Engineer: What is the target?

Analyst: It is a bacterial DUF1015 domain-containing protein, possibly just one domain of it.

Engineer: The target sequence is: MDYNRVVADLAGNPEEEFIKKISEKFTIEKYSGESAYRPEARHTFGVYLDNYWYKLTAKPGTFDEDDVVDSLDVSILQNNLLTPILGIKDPRTDQRIEFVGGIRGLEELEKRVKAGMKVAFSMYPTSIEELMKVANAEKLMPPKSTWFEPKLRSGIFIHKL

The starting design, a 69-residue minibinder, is: QTRQERLRERMQEQVNEVIDYYIYSDDKSKEPFRAFVKLAKALYESENLTEDDIEALEQAAQDFIDASQ

This is the structural model for those sequences.
Amino acid sequence: MDYNRVVADLAGNPEEEFIKKISEKFTIEKYSGESAYRPEARHTFGVYLDNYWYKLTAKPGTFDEDDVVDSLDVSILQNNLLTPILGIKDPRTDQRIEFVGGIRGLEELEKRVKAGMKVAFSMYPTSIEELMKVANAEKLMPPKSTWFEPKLRSGIFIHKL
Amino acid sequence: QTRQERLRERMQEQVNEVIDYYIYSDDKSKEPFRAFVKLAKALYESENLTEDDIEALEQAAQDFIDASQ
């Protein structure tokens, strides 16, 4: 099952510029299959734009492979695409982005784009192993409610996850 | 699609939803998150899921989401 995203606009980017910006962080290939593209591996994503599916693969160096949170596909897409290219910093509050449950199928993504949204993203499902690694890393972190992040000591808290 | 396959799809939906809330929540409630993960792991390893199992998982997910508001 996938937890897919649909976005209403390209933040003013023409389609060619949008694709060019994506290619700085992802390899991008037009998908030639007859059905919607469903990612088959971690760090791959489907993009539906202007009646075509594209396969995206995150390039090396675009996320910290040793960080259990930064290496999640949710984080990779957010940090390399949704924020820097589409200006979507918090998908829960940004009105341009909607989430689509995998039960609705990838055809629902195509339907929404054809009906007026501009781009859709199909996601690779998060594994139980990834979820467990995140939970184990949280056991080792101090509770955030007891932190006052010192402005002068930002480097002290790196990579505790 | 079999009953087991449908129940496992519901489980995967909950895992995906919980990780989204985890990533975007400012107030990450660690105890409800760990409780969800423990139950999800047990159910993932189960050979025969029941409706009650998945309802318990859905409740654990909701408990985490509510605690993270």

Where does it sit?

Analyst: Its first helix lies across the target's N-terminus and the region around L72, V74 and R92. Its second covers the target helix carrying L131, V134 and A135. All structures and outcomes here are computed, with none measured by experiment.

Engineer: Taking the start as the baseline, what about K to D at position 30 and F to W at position 33, in helix 2?

Analyst: The calculation disfavors this mutant. W33 keeps the contacts with target L131, V134 and A135 and adds a hydrogen bond to E138. But D30 gives up hydrogen bonds to the target backbone and puts a negative charge beside E138, a plausible source of repulsion.

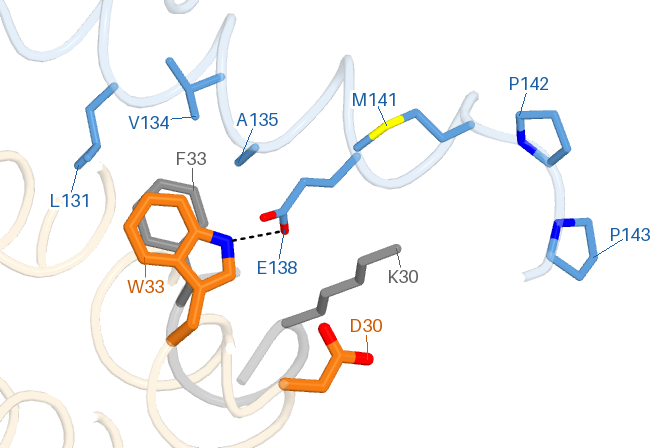
F to W at position 33 and K to D at position 30 near target L131, V134, A135 and E138, with old side chains gray, new ones orange and target residues blue. Throughout, dashed lines are the polar contacts of just the one model drawn; a bond that most other predictions lack is treated as absent in the text.

Engineer: And Y to F at position 22, F to L at 33, R to Y at 34 and A to K at 40?

Analyst: That is far less likely to bind, by the model. The original residues touch target V134, L131 and K139, among others. The mutant has no reliable placement, so contacts cannot identify the cause.

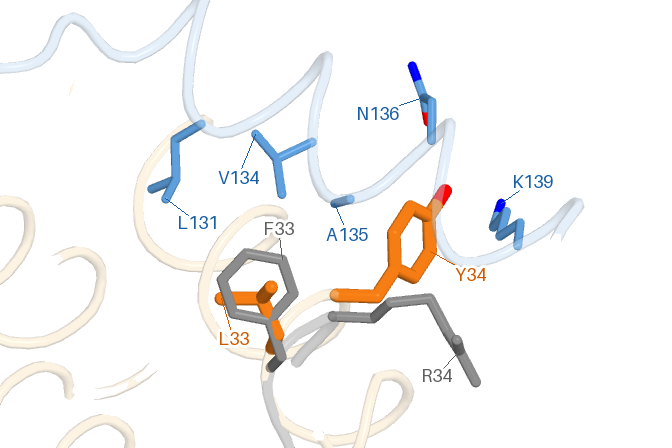
R to Y at position 34 and F to L at position 33, overlaid on the baseline pose near target L131, A135 and K139.

Engineer: What about V to I at position 15, F to Y at 33, A to H at 40 and K to F at 41?

Analyst: A much weaker binder is expected. Its position is uncertain, so crowding by larger side chains around target I128, L131 and M132 is only a guess.

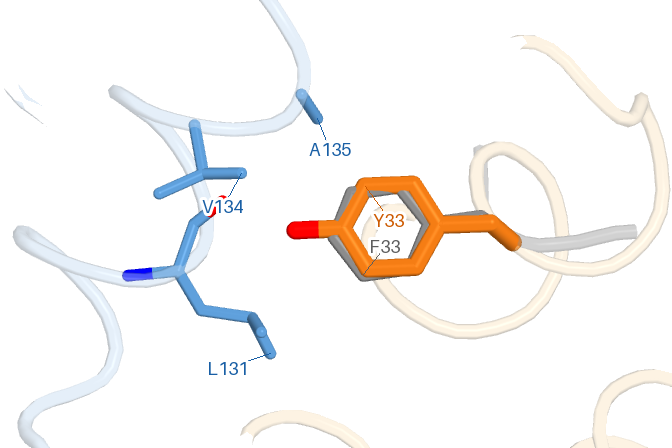
F to Y at position 33, overlaid on the baseline pose near target L131, V134 and A135.

Engineer: How about E to I at position 17 and R to Q at 34, one in each helix?

Analyst: The calculation favors it, and it becomes the baseline. I17 packs against target Y3, where glutamate had no stable contact. Q34 still touches target K139 and adds hydrogen bonds to E138 and the A135 backbone. A neutral amide may suit this spot between opposite charges, but either edit could supply the gain.

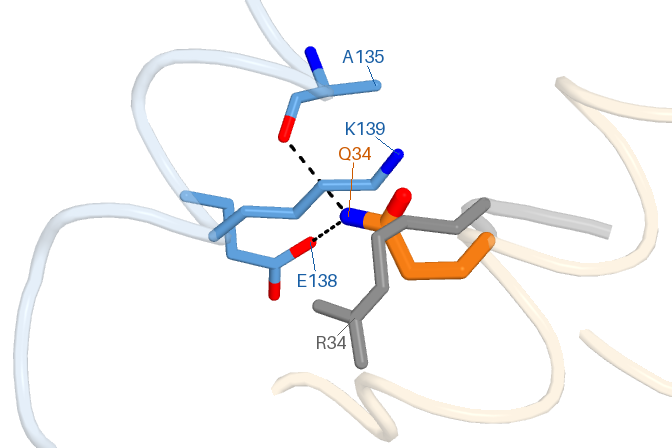
R to Q at position 34 beside target A135, E138 and K139.

Engineer: Suppose we make Y to D at position 24 and Q to Y at 34?

Analyst: By the model, binding is less likely. Y24, at the end of helix 1, lay against target V74, Q78, P91 and R92. Aspartate forms a salt bridge with R92 but loses the other three and approaches the like-charged D90. Y34 lacks glutamine's hydrogen bonds, and the binder shifts.

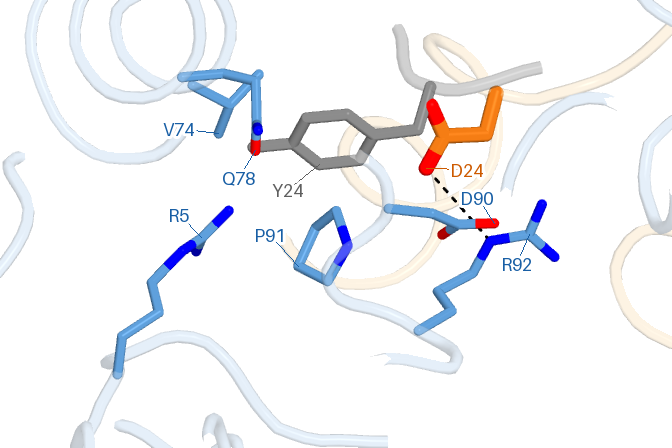
Y to D at position 24 among target Q78, D90, P91 and R92.

Engineer: Within helix 1, what of R to N at position 10, V to Y at 15, I to L at 19 and Y to S at 24?

Analyst: This is expected to bind more weakly. Y15 and L19 reach more of the target, and position 10 stays peripheral. Serine only grazes target D90 and P91, so losing the ring at 24 may outweigh those gains.

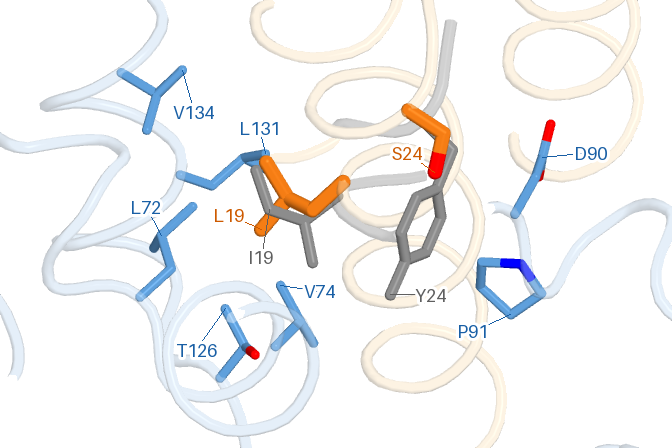
Y to S at position 24 and I to L at position 19 near target L72, P91 and L131.

Engineer: And F to I at position 33 alone?

Analyst: It is strongly disfavored by the calculation. Phenylalanine spans target L131, V134 and A135, whereas isoleucine keeps only A135 of these, despite a new backbone hydrogen bond to E138. Both are hydrophobic, so the ring's shape and reach probably matter.

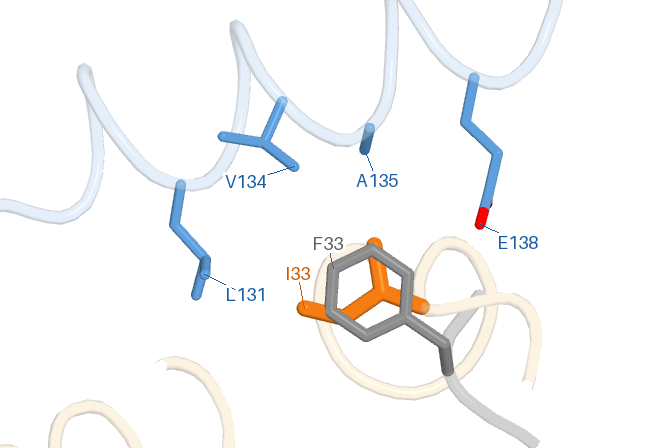
F to I at position 33 beside target L131, V134, A135 and E138.

Engineer: What about Y to F at position 24 with K to R at 30?

Analyst: The calculation rates it about even, so the baseline stays. F24 loses the hydrogen bond to target Q78 but keeps the packing, suggesting the hydroxyl is dispensable. R30 trades a hydrogen bond to the target backbone for a salt bridge with E138.

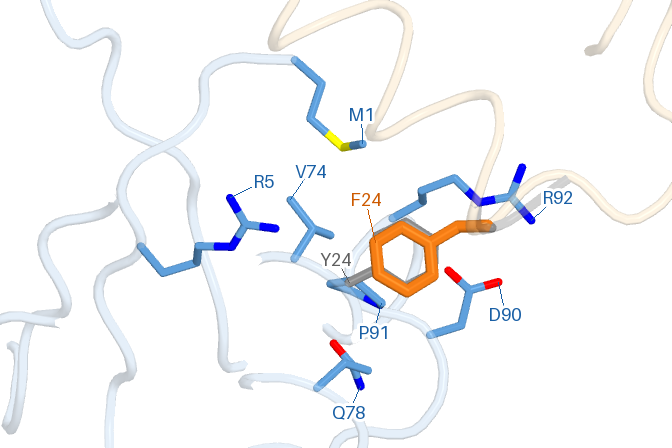
Y to F at position 24 among target V74, Q78, P91 and R92.

Engineer: Take Q to R at position 12, I to L at 17, I to F at 19 and V to N at 37.

Analyst: The model makes binding far less likely. No dependable pose emerges. Q12 had a hydrogen bond to the backbone of target T126, and V37 had nonpolar neighbors in L131, M132 and A135 that may suit asparagine poorly, but no edit is isolated.

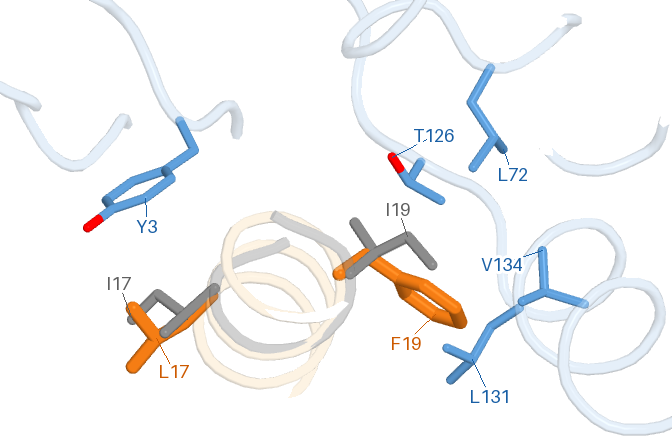
I to F at position 19 and I to L at position 17, overlaid on the baseline pose near target Y3, L72 and T126.

Engineer: At opposite ends of the interface, what about E to D at position 9 and Y to H at 44?

Analyst: It is about as likely to bind, by the model, and is not kept. The shorter D9 loses target M1, while H44 rests on I128 as tyrosine did.

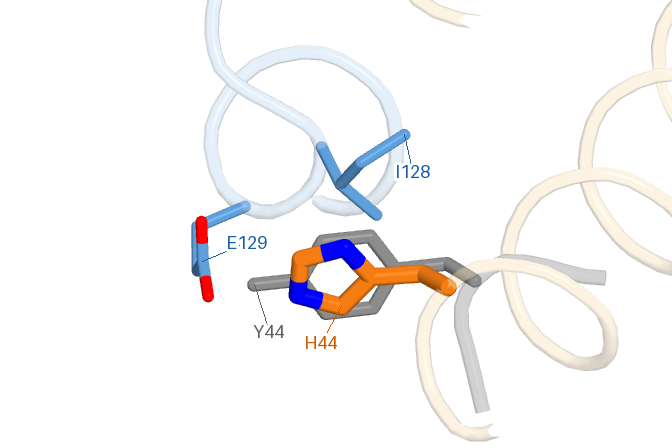
Y to H at position 44 near target I128 and E129.

Engineer: And Y to H at position 44 by itself?

Analyst: Expected binding is essentially unchanged, as is the baseline. Either ring seems adequate against target I128.

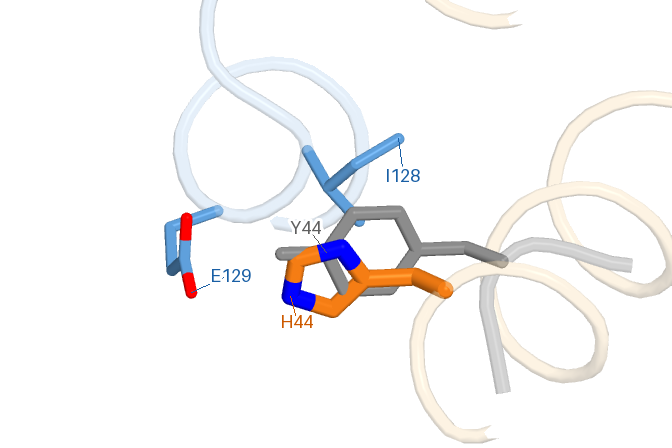
The lone edit of Y to H at position 44 beside target I128 and E129.

Engineer: What about R to K at position 10 and Q to N at 34?

Analyst: The pair is disfavored by the calculation. Position 10 hardly meets the target either way. N34, one carbon shorter, loses the hydrogen bonds to target A135 and E138, so reach is the likely explanation.

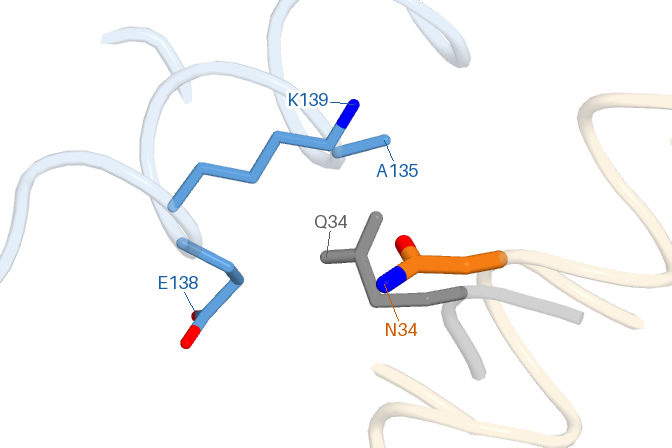
Q to N at position 34 near target A135, E138 and K139.

Engineer: Consider I to F at position 19, I to M at 23, F to M at 33 and K to M at 41.

Analyst: It is expected to be a far weaker binder. F19 and M23 retain their partners, but the binder moves, and M33 leaves target L131, V134 and A135 for L140. That fits a need for phenylalanine at 33, though the edits cannot be separated.

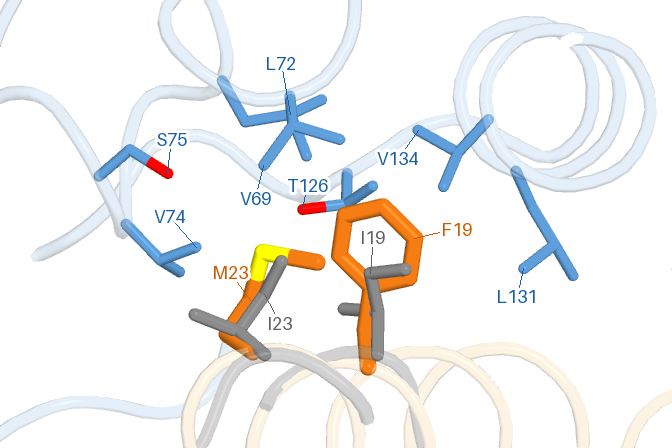
I to F at position 19 and I to M at position 23 near target L72, V74 and T126, with the old binder overlaid on the new pose.

Engineer: What of Y to N at position 22 and F to V at 36?

Analyst: The calculation has no clear preference, so the baseline holds. N22 swaps packing on target V134 and E138 for a hydrogen bond to E138, and V36 loses L131. The pose shifts and binder I19 picks up L131, perhaps compensating.

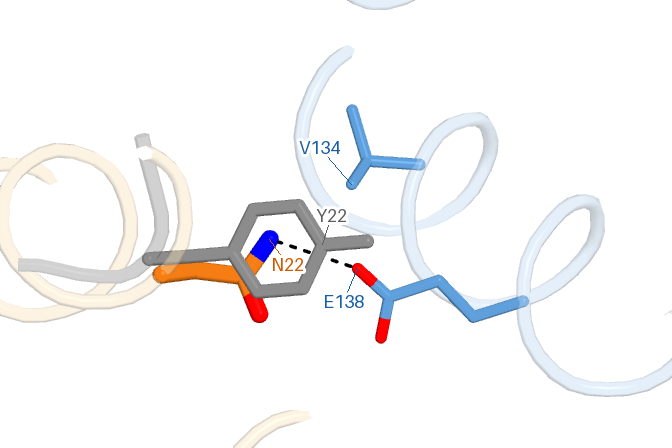
Y to N at position 22 beside target V134 and E138.

Engineer: How about V to I at position 15, Y to F at 24, S to A at 25 and D to E at 27?

Analyst: This is more likely to bind, by the model, and all four enter the baseline. The larger I15 adds target T126 to its L131 contact. F24 packs on target Q78, D90, P91 and R92, losing V74 and its hydrogen bonds. A25, in the loop, and E27, just beyond, have little contact. Which edit helps is unresolved.

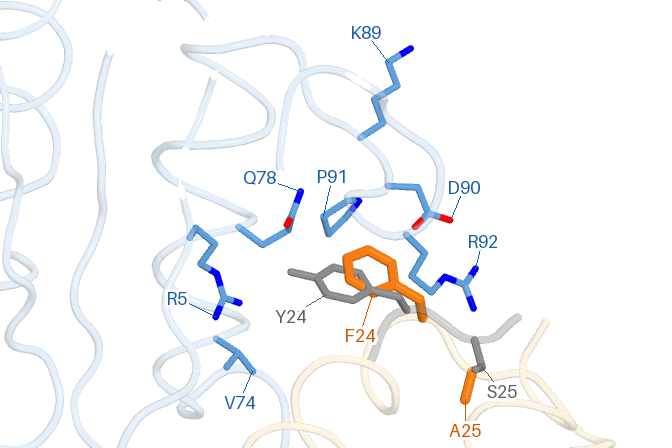
Y to F at position 24 and S to A at position 25 near target Q78, D90, P91 and R92.

Engineer: In helix 2, what about E to Y at position 27 and K to F at 41?

Analyst: The calculation heavily disfavors it. E27 only brushed target K144, while K41 lay against M132. The mutant cannot be placed reliably, so contacts offer no explanation.

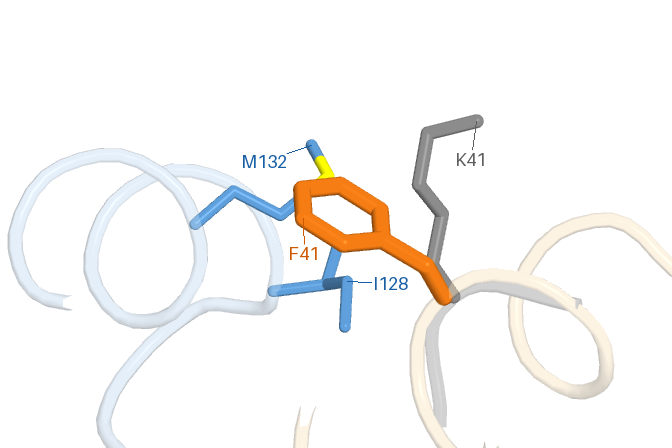
K to F at position 41, overlaid on the baseline pose near target I128 and M132.

Engineer: And D to A at position 20, in helix 1?

Analyst: A stronger binder is expected, and it becomes the baseline. Aspartate's salt bridge with target R5 gives way to packing on Y3. Possibly the bridge did not repay the cost of stripping water from the charge, and alanine also suits helices better.

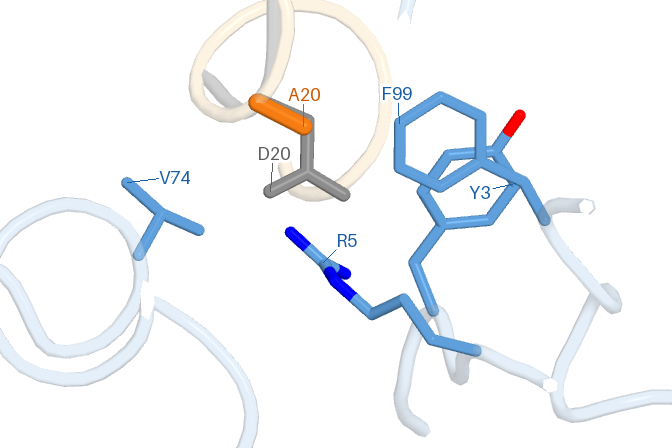
D to A at position 20 near target Y3, R5, V74 and F99.

Engineer: What about I to S at position 23 with V to I at 37?

Analyst: Binding is much less likely, by the model. With no trustworthy pose, one can only infer that serine gives up packing on target V74 and Q78, or that isoleucine crowds L131, M132 and A135.

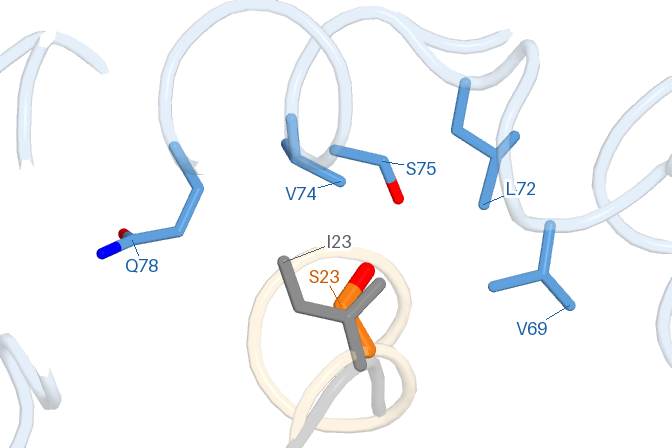
I to S at position 23, overlaid on the baseline pose near target L72, V74 and Q78.

Engineer: Which design is best overall?

Analyst: The one carrying I15, I17, A20, F24, A25, E27 and Q34. The calculation strongly favors it over the start and is confident of its interface. Its sequence is: QTRQERLRERMQEQINIVIAYYIFADEKSKEPFQAFVKLAKALYESENLTEDDIEALEQAAQDFIDASQ

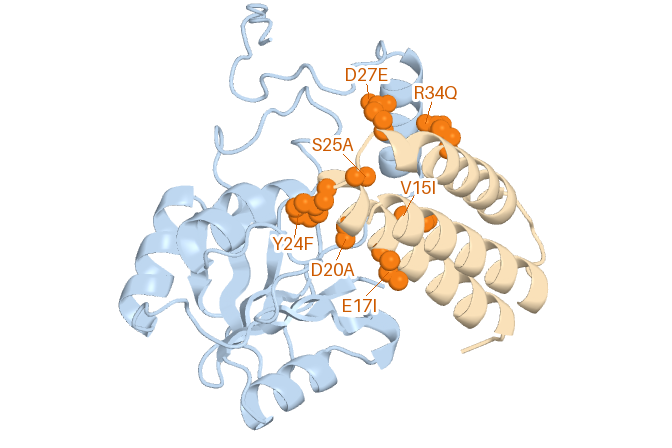
The final complex, with the target pale blue, the binder pale orange and side chains that differ from the start as orange spheres.

Engineer: So what does this target want from a binder?

Analyst: On helix 1, the predictions favor nonpolar residues at 17 and 20 against target Y3, isoleucines at 15, 19 and 23, and an aromatic ring at 24 against P91 and R92. Binder Q12 and N16 supply hydrogen bonds to the target backbone. On helix 2, they favor F33 and V37 over target L131 and A135, with Q34 reaching E138. Positions 22, 36 and 44 appear more tolerant.

They disfavor replacing F33, the one loss shown by a lone edit. On evidence from combined edits, they also disfavor small polar residues at 23 or 24, an acid at 30, a shorter amide or a ring at 34, and replacing V37 or K41.